The target was the RsbT co-antagonist protein RsbRD N-terminal domain-containing protein from unclassified Candidatus Rokubacteria.

Target sequence, possibly a single domain: MSTPGGLGERIEAAVEERLEEAVEFVCMDLLVQLRRAHGRPAPAAKSAGDRQEFQGLVHEWLLHLRGALLDGLPPEEVQKVSRAEEARGREEIPRLLAGQVALARVLPDYWQRFETLSAAFTQARVMTRPRRSRLWPFR

Starting minibinder: PLSIWQLIFQYALFAALFPGKEGQFRKFMRRKLRRAEERGVRTAEEQQRLFEEEMEEFLEEERRRR

All structures and effects reported here came from computed predictions of the interface, not from measurement.

The first variant combined p.Tyr11Ser and p.Arg26Lys, which seemed to leave predicted affinity lower than at the start. In the binder's first helix, Tyr11 had rested against target Leu30, while Arg26 in the second helix only grazed target Glu20. Serine offers far less surface than an aromatic ring, but the variant could not be placed reliably, so the cause remained uncertain. The starting design was kept.

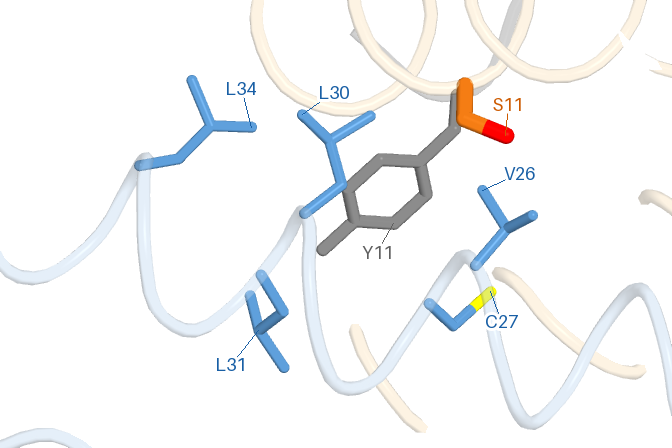
The p.Tyr11Ser swap overlaid on the earlier pose near target Leu30 and Leu31, with the old side chain gray, the new one orange and target residues blue. Dashes in these pictures mark polar contacts in a single prediction; the text follows the consensus of the predictions, so the two can differ.

With p.Phe9Val and p.Leu13Phe in its first helix, the binder was predicted to fall far short of the starting design. Its Phe9 had lain against target Leu97, Gln100 and Trp111, while its Leu13 skimmed target Val101. No dependable binding position emerged. Valine may have been too short to replace the ring, or the new phenylalanine too bulky.

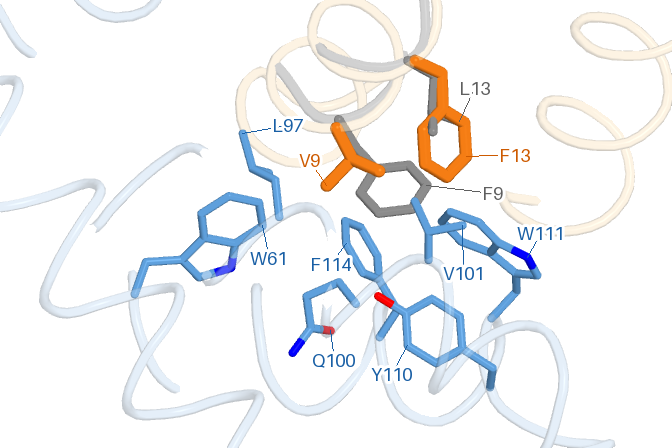
The p.Phe9Val and p.Leu13Phe swaps overlaid near target Leu97, Val101 and Trp111.

For p.Gln6Met with p.Ala12Phe, the prediction was much weaker binding than at the start. Binder Gln6 had contacted target Trp111 and Phe114, and binder Ala12 just reached target Leu97. A rigid ring replacing a methyl group could have crowded the first helix against the target, although the modelled complex was too uncertain to show this.

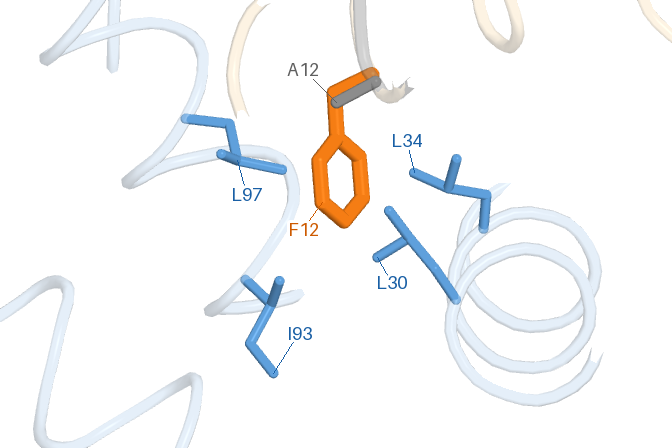
The p.Ala12Phe swap overlaid near target Ile93 and Leu97.

Together, p.Ala16Asp and p.Gln48Phe were predicted to make the design bind better. Binder Ala16 had lacked a steady partner, whereas the negatively charged aspartate formed a salt bridge with target Arg88. In the binder's third helix, Phe48 kept glutamine's contact with target Trp111, now offering one aromatic ring to another. The binder also shifted, and its Ser3 gained a hydrogen bond to target Glu115. Either swap could have helped, and both were carried forward.

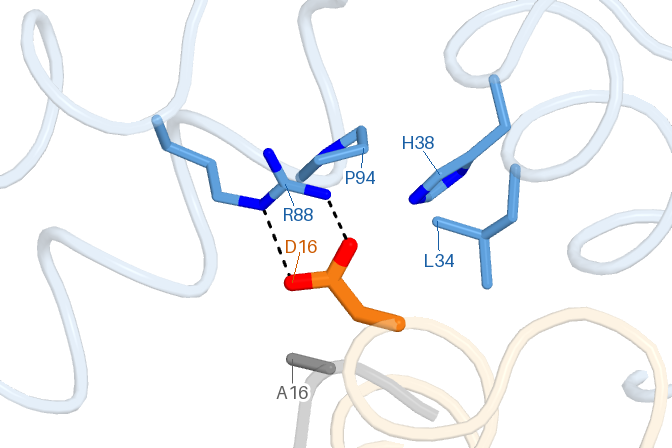
The p.Ala16Asp swap near target Arg88 and Pro94.

The binder bearing p.Leu2Phe and p.Glu45Phe greatly underperformed this new best design in the prediction. Its Leu2, in a loop, had made no lasting target contact, while its Glu45 in the third helix leaned on target Trp111. With no credible complex to inspect, the loss went unexplained, but another ring near that tryptophan was evidently no guarantee of improvement.

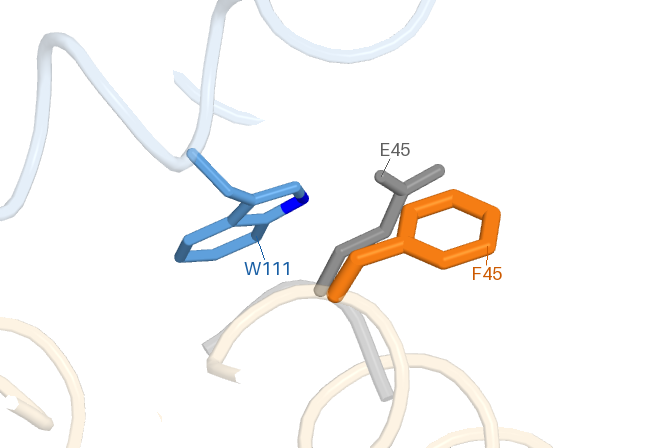
The p.Glu45Phe swap overlaid beside target Trp111.

It appeared that p.Asp16Arg and p.Arg26Met left predicted affinity far below that of the best design so far. There, binder Asp16 paired with target Arg88, and binder Arg26 formed salt bridges with target Glu20 and Glu24. The variant's placement was unresolved, but putting like charges together at one site and removing a complementary charge at the other offered a plausible explanation.

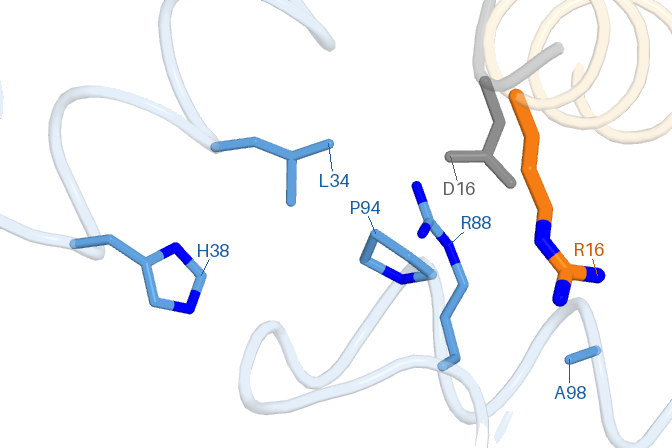
The p.Asp16Arg swap near target His38 and Arg88.

With p.Phe9Met and p.Arg26Gln in place, computed binding fell far behind the best design so far. Binder Phe9 had nestled among target Leu97, Gln100, Trp111 and Phe114. Methionine is hydrophobic but lacks a flat ring, and neutral glutamine could not preserve the salt bridges of binder Arg26. Either loss might have been why no clear docking position was found.

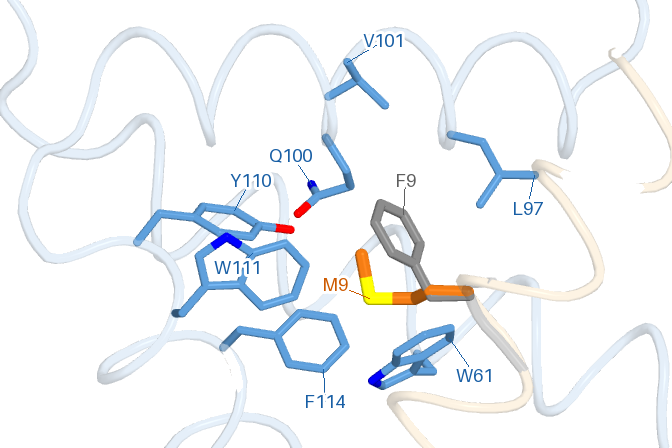
The p.Phe9Met swap overlaid among target Leu97, Gln100, Trp111 and Phe114.

The call for p.Ala12Pro with p.Glu22Ile was sharply weakened predicted binding. Binder Ala12 had touched target Leu97, and binder Glu22, in the second helix, had lain against target Leu31. Proline cannot donate a backbone hydrogen bond and may have distorted the first helix, though there was no trustworthy complex to confirm it. Neither swap was kept.

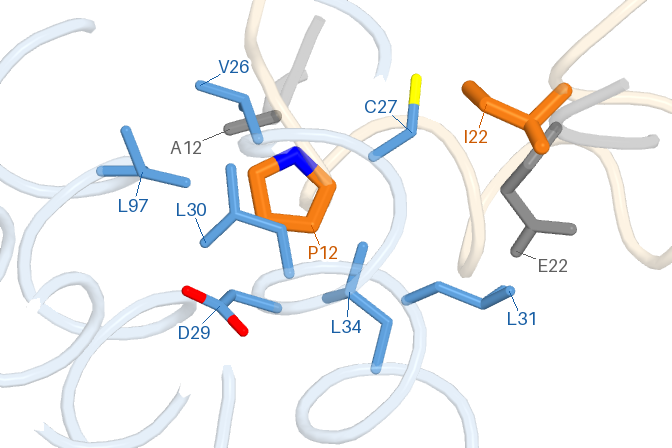
The p.Ala12Pro and p.Glu22Ile swaps overlaid near target Leu31 and Leu97.

A variant bearing p.Phe9Tyr and p.Phe48Gln was predicted to perform far worse than the best design so far. Its orientation on the target was uncertain. Tyrosine added a hydroxyl to the largely hydrophobic surroundings of binder position 9, where it may have lacked room or a partner. The return to glutamine also removed a ring beside target Trp111, so the blame could not be assigned.

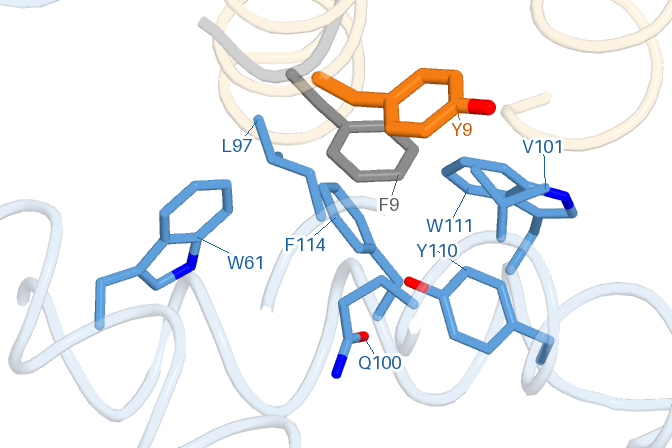
The p.Phe9Tyr swap overlaid among target Trp61, Leu97 and Trp111.

The swaps p.Trp5Met and p.Gln6Thr seemed to leave modelled affinity much lower, and were discarded. Binder Trp5 had contacted target Leu57, Trp61, Phe114, Ser118 and Phe121 and hydrogen-bonded to target Thr122. Methionine has neither tryptophan's broad surface nor its ring NH, and threonine, branched close to the backbone, is a poorer helix former than glutamine. Both were plausible costs, although the variant yielded no convincing complex.

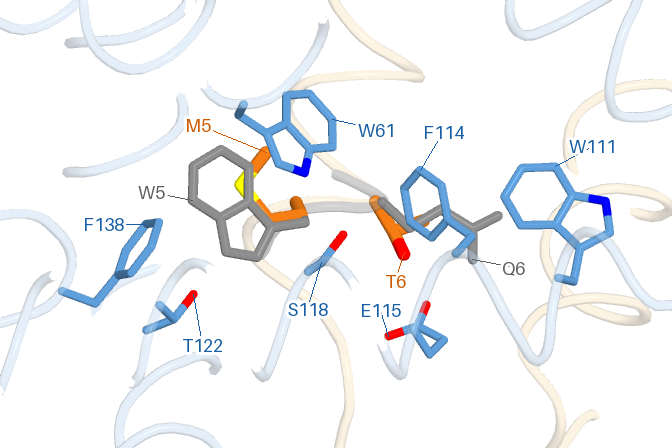
The p.Trp5Met and p.Gln6Thr swaps overlaid near target Trp61, Phe114 and Thr122.

With p.Leu7Ile and p.Ala44Glu, the binder was expected to trail the best design so far by a wide margin. Its Leu7 had met target Val23, and its Ala44 in the third helix had sat against target Trp111 and Glu115. No reliable arrangement was obtained. A longer, negative side chain may have been repelled by that glutamate, though the altered branching at position 7 could also have mattered.

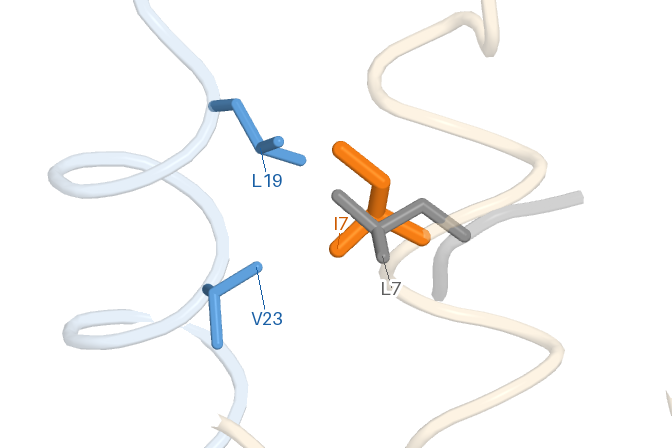
The p.Leu7Ile swap overlaid near target Leu19 and Val23.

For p.Gln6Leu with p.Phe48Tyr, the computed verdict was improved binding, and both swaps joined the best design so far. Binder Leu6 met target Trp111 and Phe114, as glutamine had, but with a wholly nonpolar side chain, and binder Tyr48 kept a ring against the same tryptophan. As the binder shifted, its Ile8 regained a contact with target Phe54 and its Ser3 lost the hydrogen bond to target Glu115. Since the swapped positions kept their partners, the contacts did not identify the source of the gain.

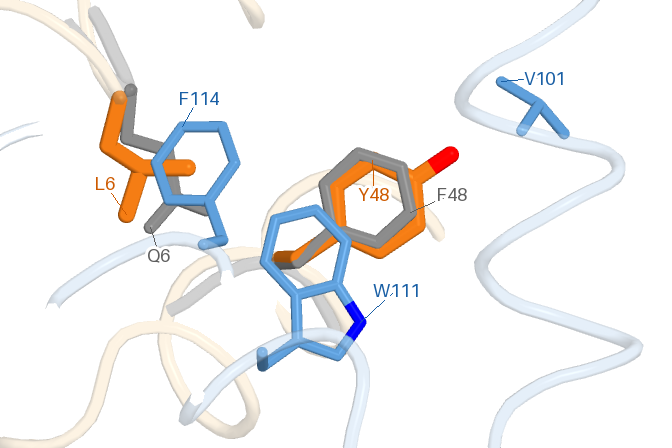
The p.Gln6Leu and p.Phe48Tyr swaps near target Trp111 and Phe114, with the old binder laid onto the new pose.

The binder bearing p.Ala12Ile and p.Ala44Val performed much like the best design so far in the prediction, and was not adopted. In a shifted pose, its Ile12 reached target Val58 and Ile93 as well as Leu97. Its Val44 added target Phe114 but lost alanine's backbone hydrogen bond to target Glu115. Both sites apparently accepted somewhat larger hydrophobic groups, yet more contact brought no net benefit.

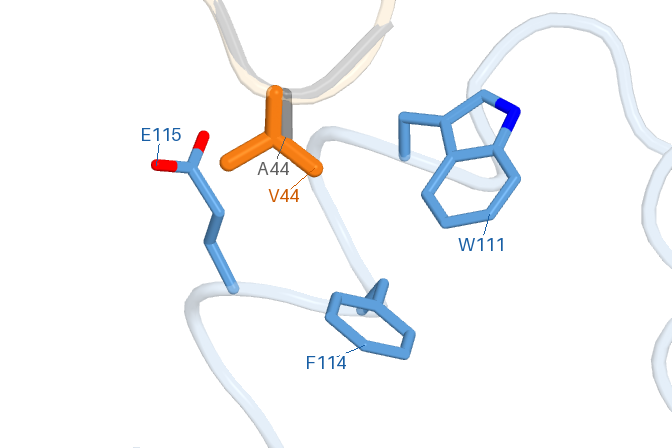
The p.Ala44Val swap near target Trp111, Phe114 and Glu115, with the old binder superimposed.

It seemed that p.Leu6Gln and p.Phe18Leu left predicted affinity about where it was, so neither was retained. Binder Gln6 kept target Trp111 but lost Phe114, while a shift restored the hydrogen bond from binder Ser3 to target Glu115. Binder position 18, in a loop, had no steady target partner either way. This suggested that leucine at position 6 was dispensable, perhaps because polar bonding compensated for lost packing.

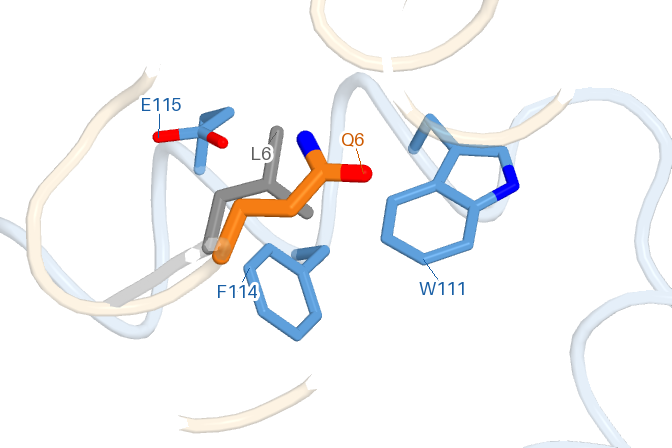
The p.Leu6Gln swap near target Trp111, Phe114 and Glu115, with the old binder superimposed.

With p.Leu6Pro and p.Tyr48Gln in place, modelled binding was far poorer than for the best design so far. The binder moved, and its positions 6 and 44 both lost target Trp111, although Pro6 retained and Ala44 gained contact with target Phe114. Binder Gln48 still touched the tryptophan, but without a ring. Thinner packing there, perhaps with helix strain from proline, could have explained the drop.

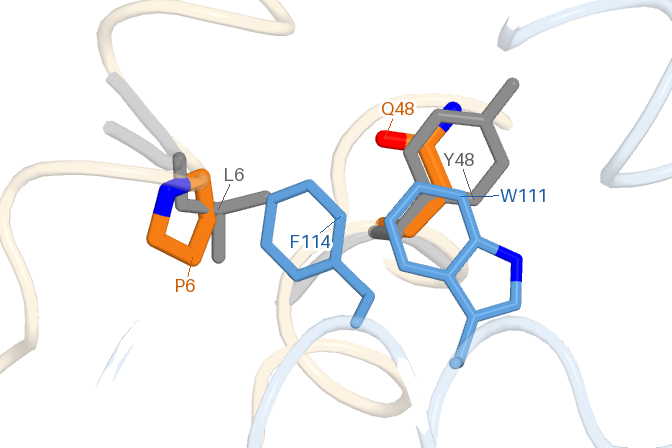
The p.Leu6Pro and p.Tyr48Gln swaps near target Trp111 and Phe114, with the old binder superimposed.

The prediction for p.Ile8Pro with p.Gly23Ala was greatly weakened binding relative to the best design so far. Binder Ile8 had rested on target Phe54, whereas binder Gly23 in the second helix had no consistent target contact. The variant could not be positioned with confidence. Proline in the first helix was the likelier culprit, in keeping with the losses when it appeared at positions 6 and 12.

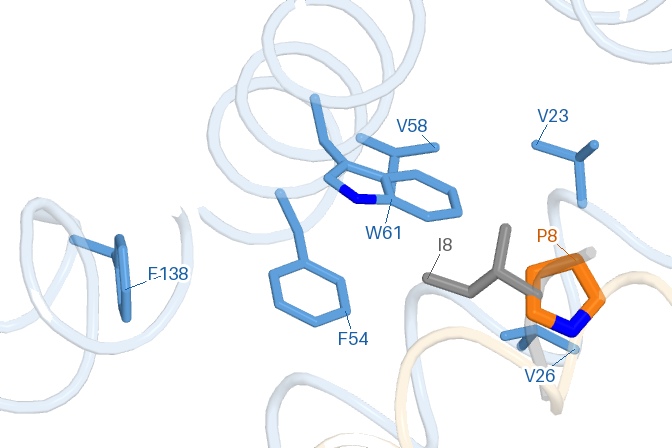
The p.Ile8Pro swap near target Val26, Phe54 and Val58.

Introducing p.Ile8Val and p.Ala12Leu made the design bind better in the prediction, and both were carried forward. The pose adjusted, with binder Val8 still against target Phe54 and binder Leu12 against target Leu97. These positions lay about one helical turn apart, so trimming one while enlarging the other may have fitted that face more closely to the hydrophobic surface. The unchanged partners could not establish this.

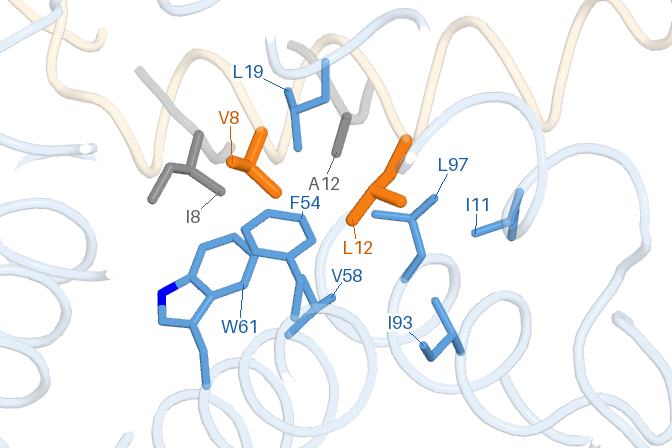
The p.Ile8Val and p.Ala12Leu swaps near target Phe54, Ile93 and Leu97.

The binder bearing p.Leu7Arg and p.Glu45Gln was computed to perform about like this new best design, which was kept. Binder Leu7 had only brushed target Val23 and Val26, whereas arginine hydrogen-bonded to target Gln33. Binder Gln45 stayed against target Trp111, suggesting that a charge was unnecessary there. A shift brought binder Ile4 onto target Gln33 and binder Tyr11 onto target Cys27 and Leu30, but drew binder Leu13 off target Val101. Gains and losses may have cancelled.

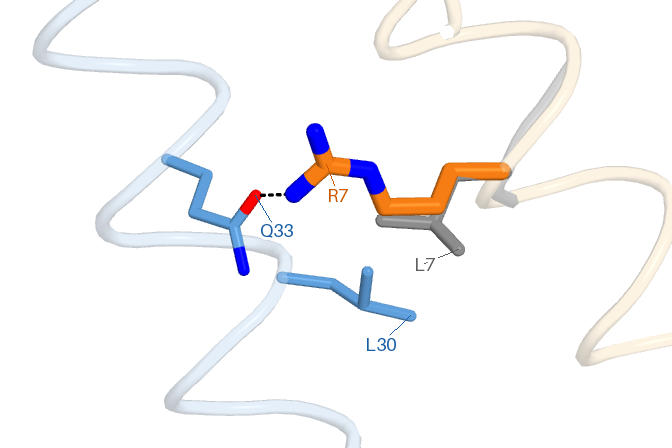
The p.Leu7Arg swap near target Leu30 and Gln33, with the old binder superimposed.

The pair p.Tyr11Phe and p.Asp16Gln appeared to leave predicted affinity essentially unchanged, and was not taken up. Binder Tyr11 had scarcely reached target Arg18 and Leu19, and phenylalanine found no steady partner. In the shifted complex, binder Gln16 lay against target Pro94 in place of aspartate's salt bridge to target Arg88. That bridge therefore seemed replaceable, at least in this combination.

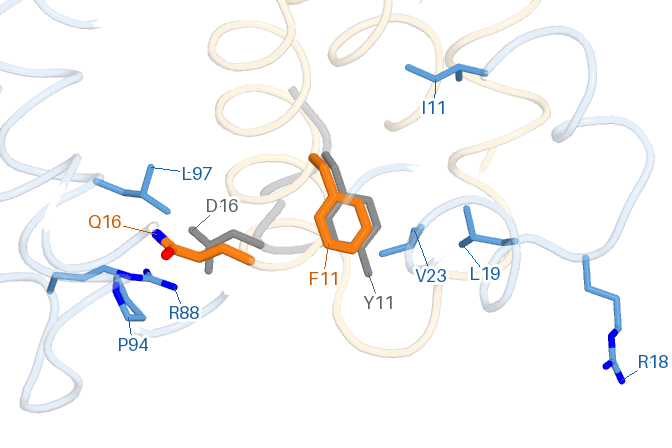
The p.Tyr11Phe and p.Asp16Gln swaps near target Arg18, Leu19, Arg88 and Pro94, with the old binder superimposed.

The best design overall carried p.Gln6Leu, p.Ile8Val, p.Ala12Leu, p.Ala16Asp and p.Gln48Tyr. It was predicted to bind far better than the starting design, and its interface was modelled with confidence.

Final sequence: PLSIWLLVFQYLLFADLFPGKEGQFRKFMRRKLRRAEERGVRTAEEQYRLFEEEMEEFLEEERRRR

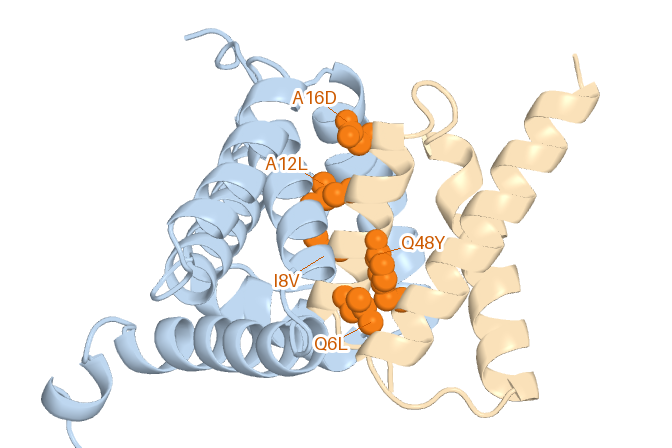
The whole final complex, with the target pale blue, the binder pale orange and side chains that differ from the start as orange spheres.

The predictions favored a largely hydrophobic first helix, supported by third-helix packing around target Trp111. Because swaps always came in pairs, each positional preference remained an inference. Binder Trp5 and Phe9 appeared to carry the interface, the former spanning target Trp61, Phe114 and Phe121 and hydrogen-bonding to Thr122, the latter lying among target Leu97, Gln100 and Trp111. Around them, the favored binder residues were aliphatic: Ile4 against target Leu30, Val8 against target Phe54, and Leu12 and Leu13 against target Leu97.

Beside target Trp111, the predictions favored an aromatic residue at binder position 48, and accepted leucine or glutamine at 6, alanine or valine at 44, and glutamate or glutamine at 45. Near target Arg88, aspartate or glutamine suited binder position 16. They argued against replacing binder Trp5 or Phe9, putting proline in the first helix, or placing like charges together at positions 16 and 44. More tentatively, they also disfavored phenylalanine at 12 or 45 and the loss of binder Arg26.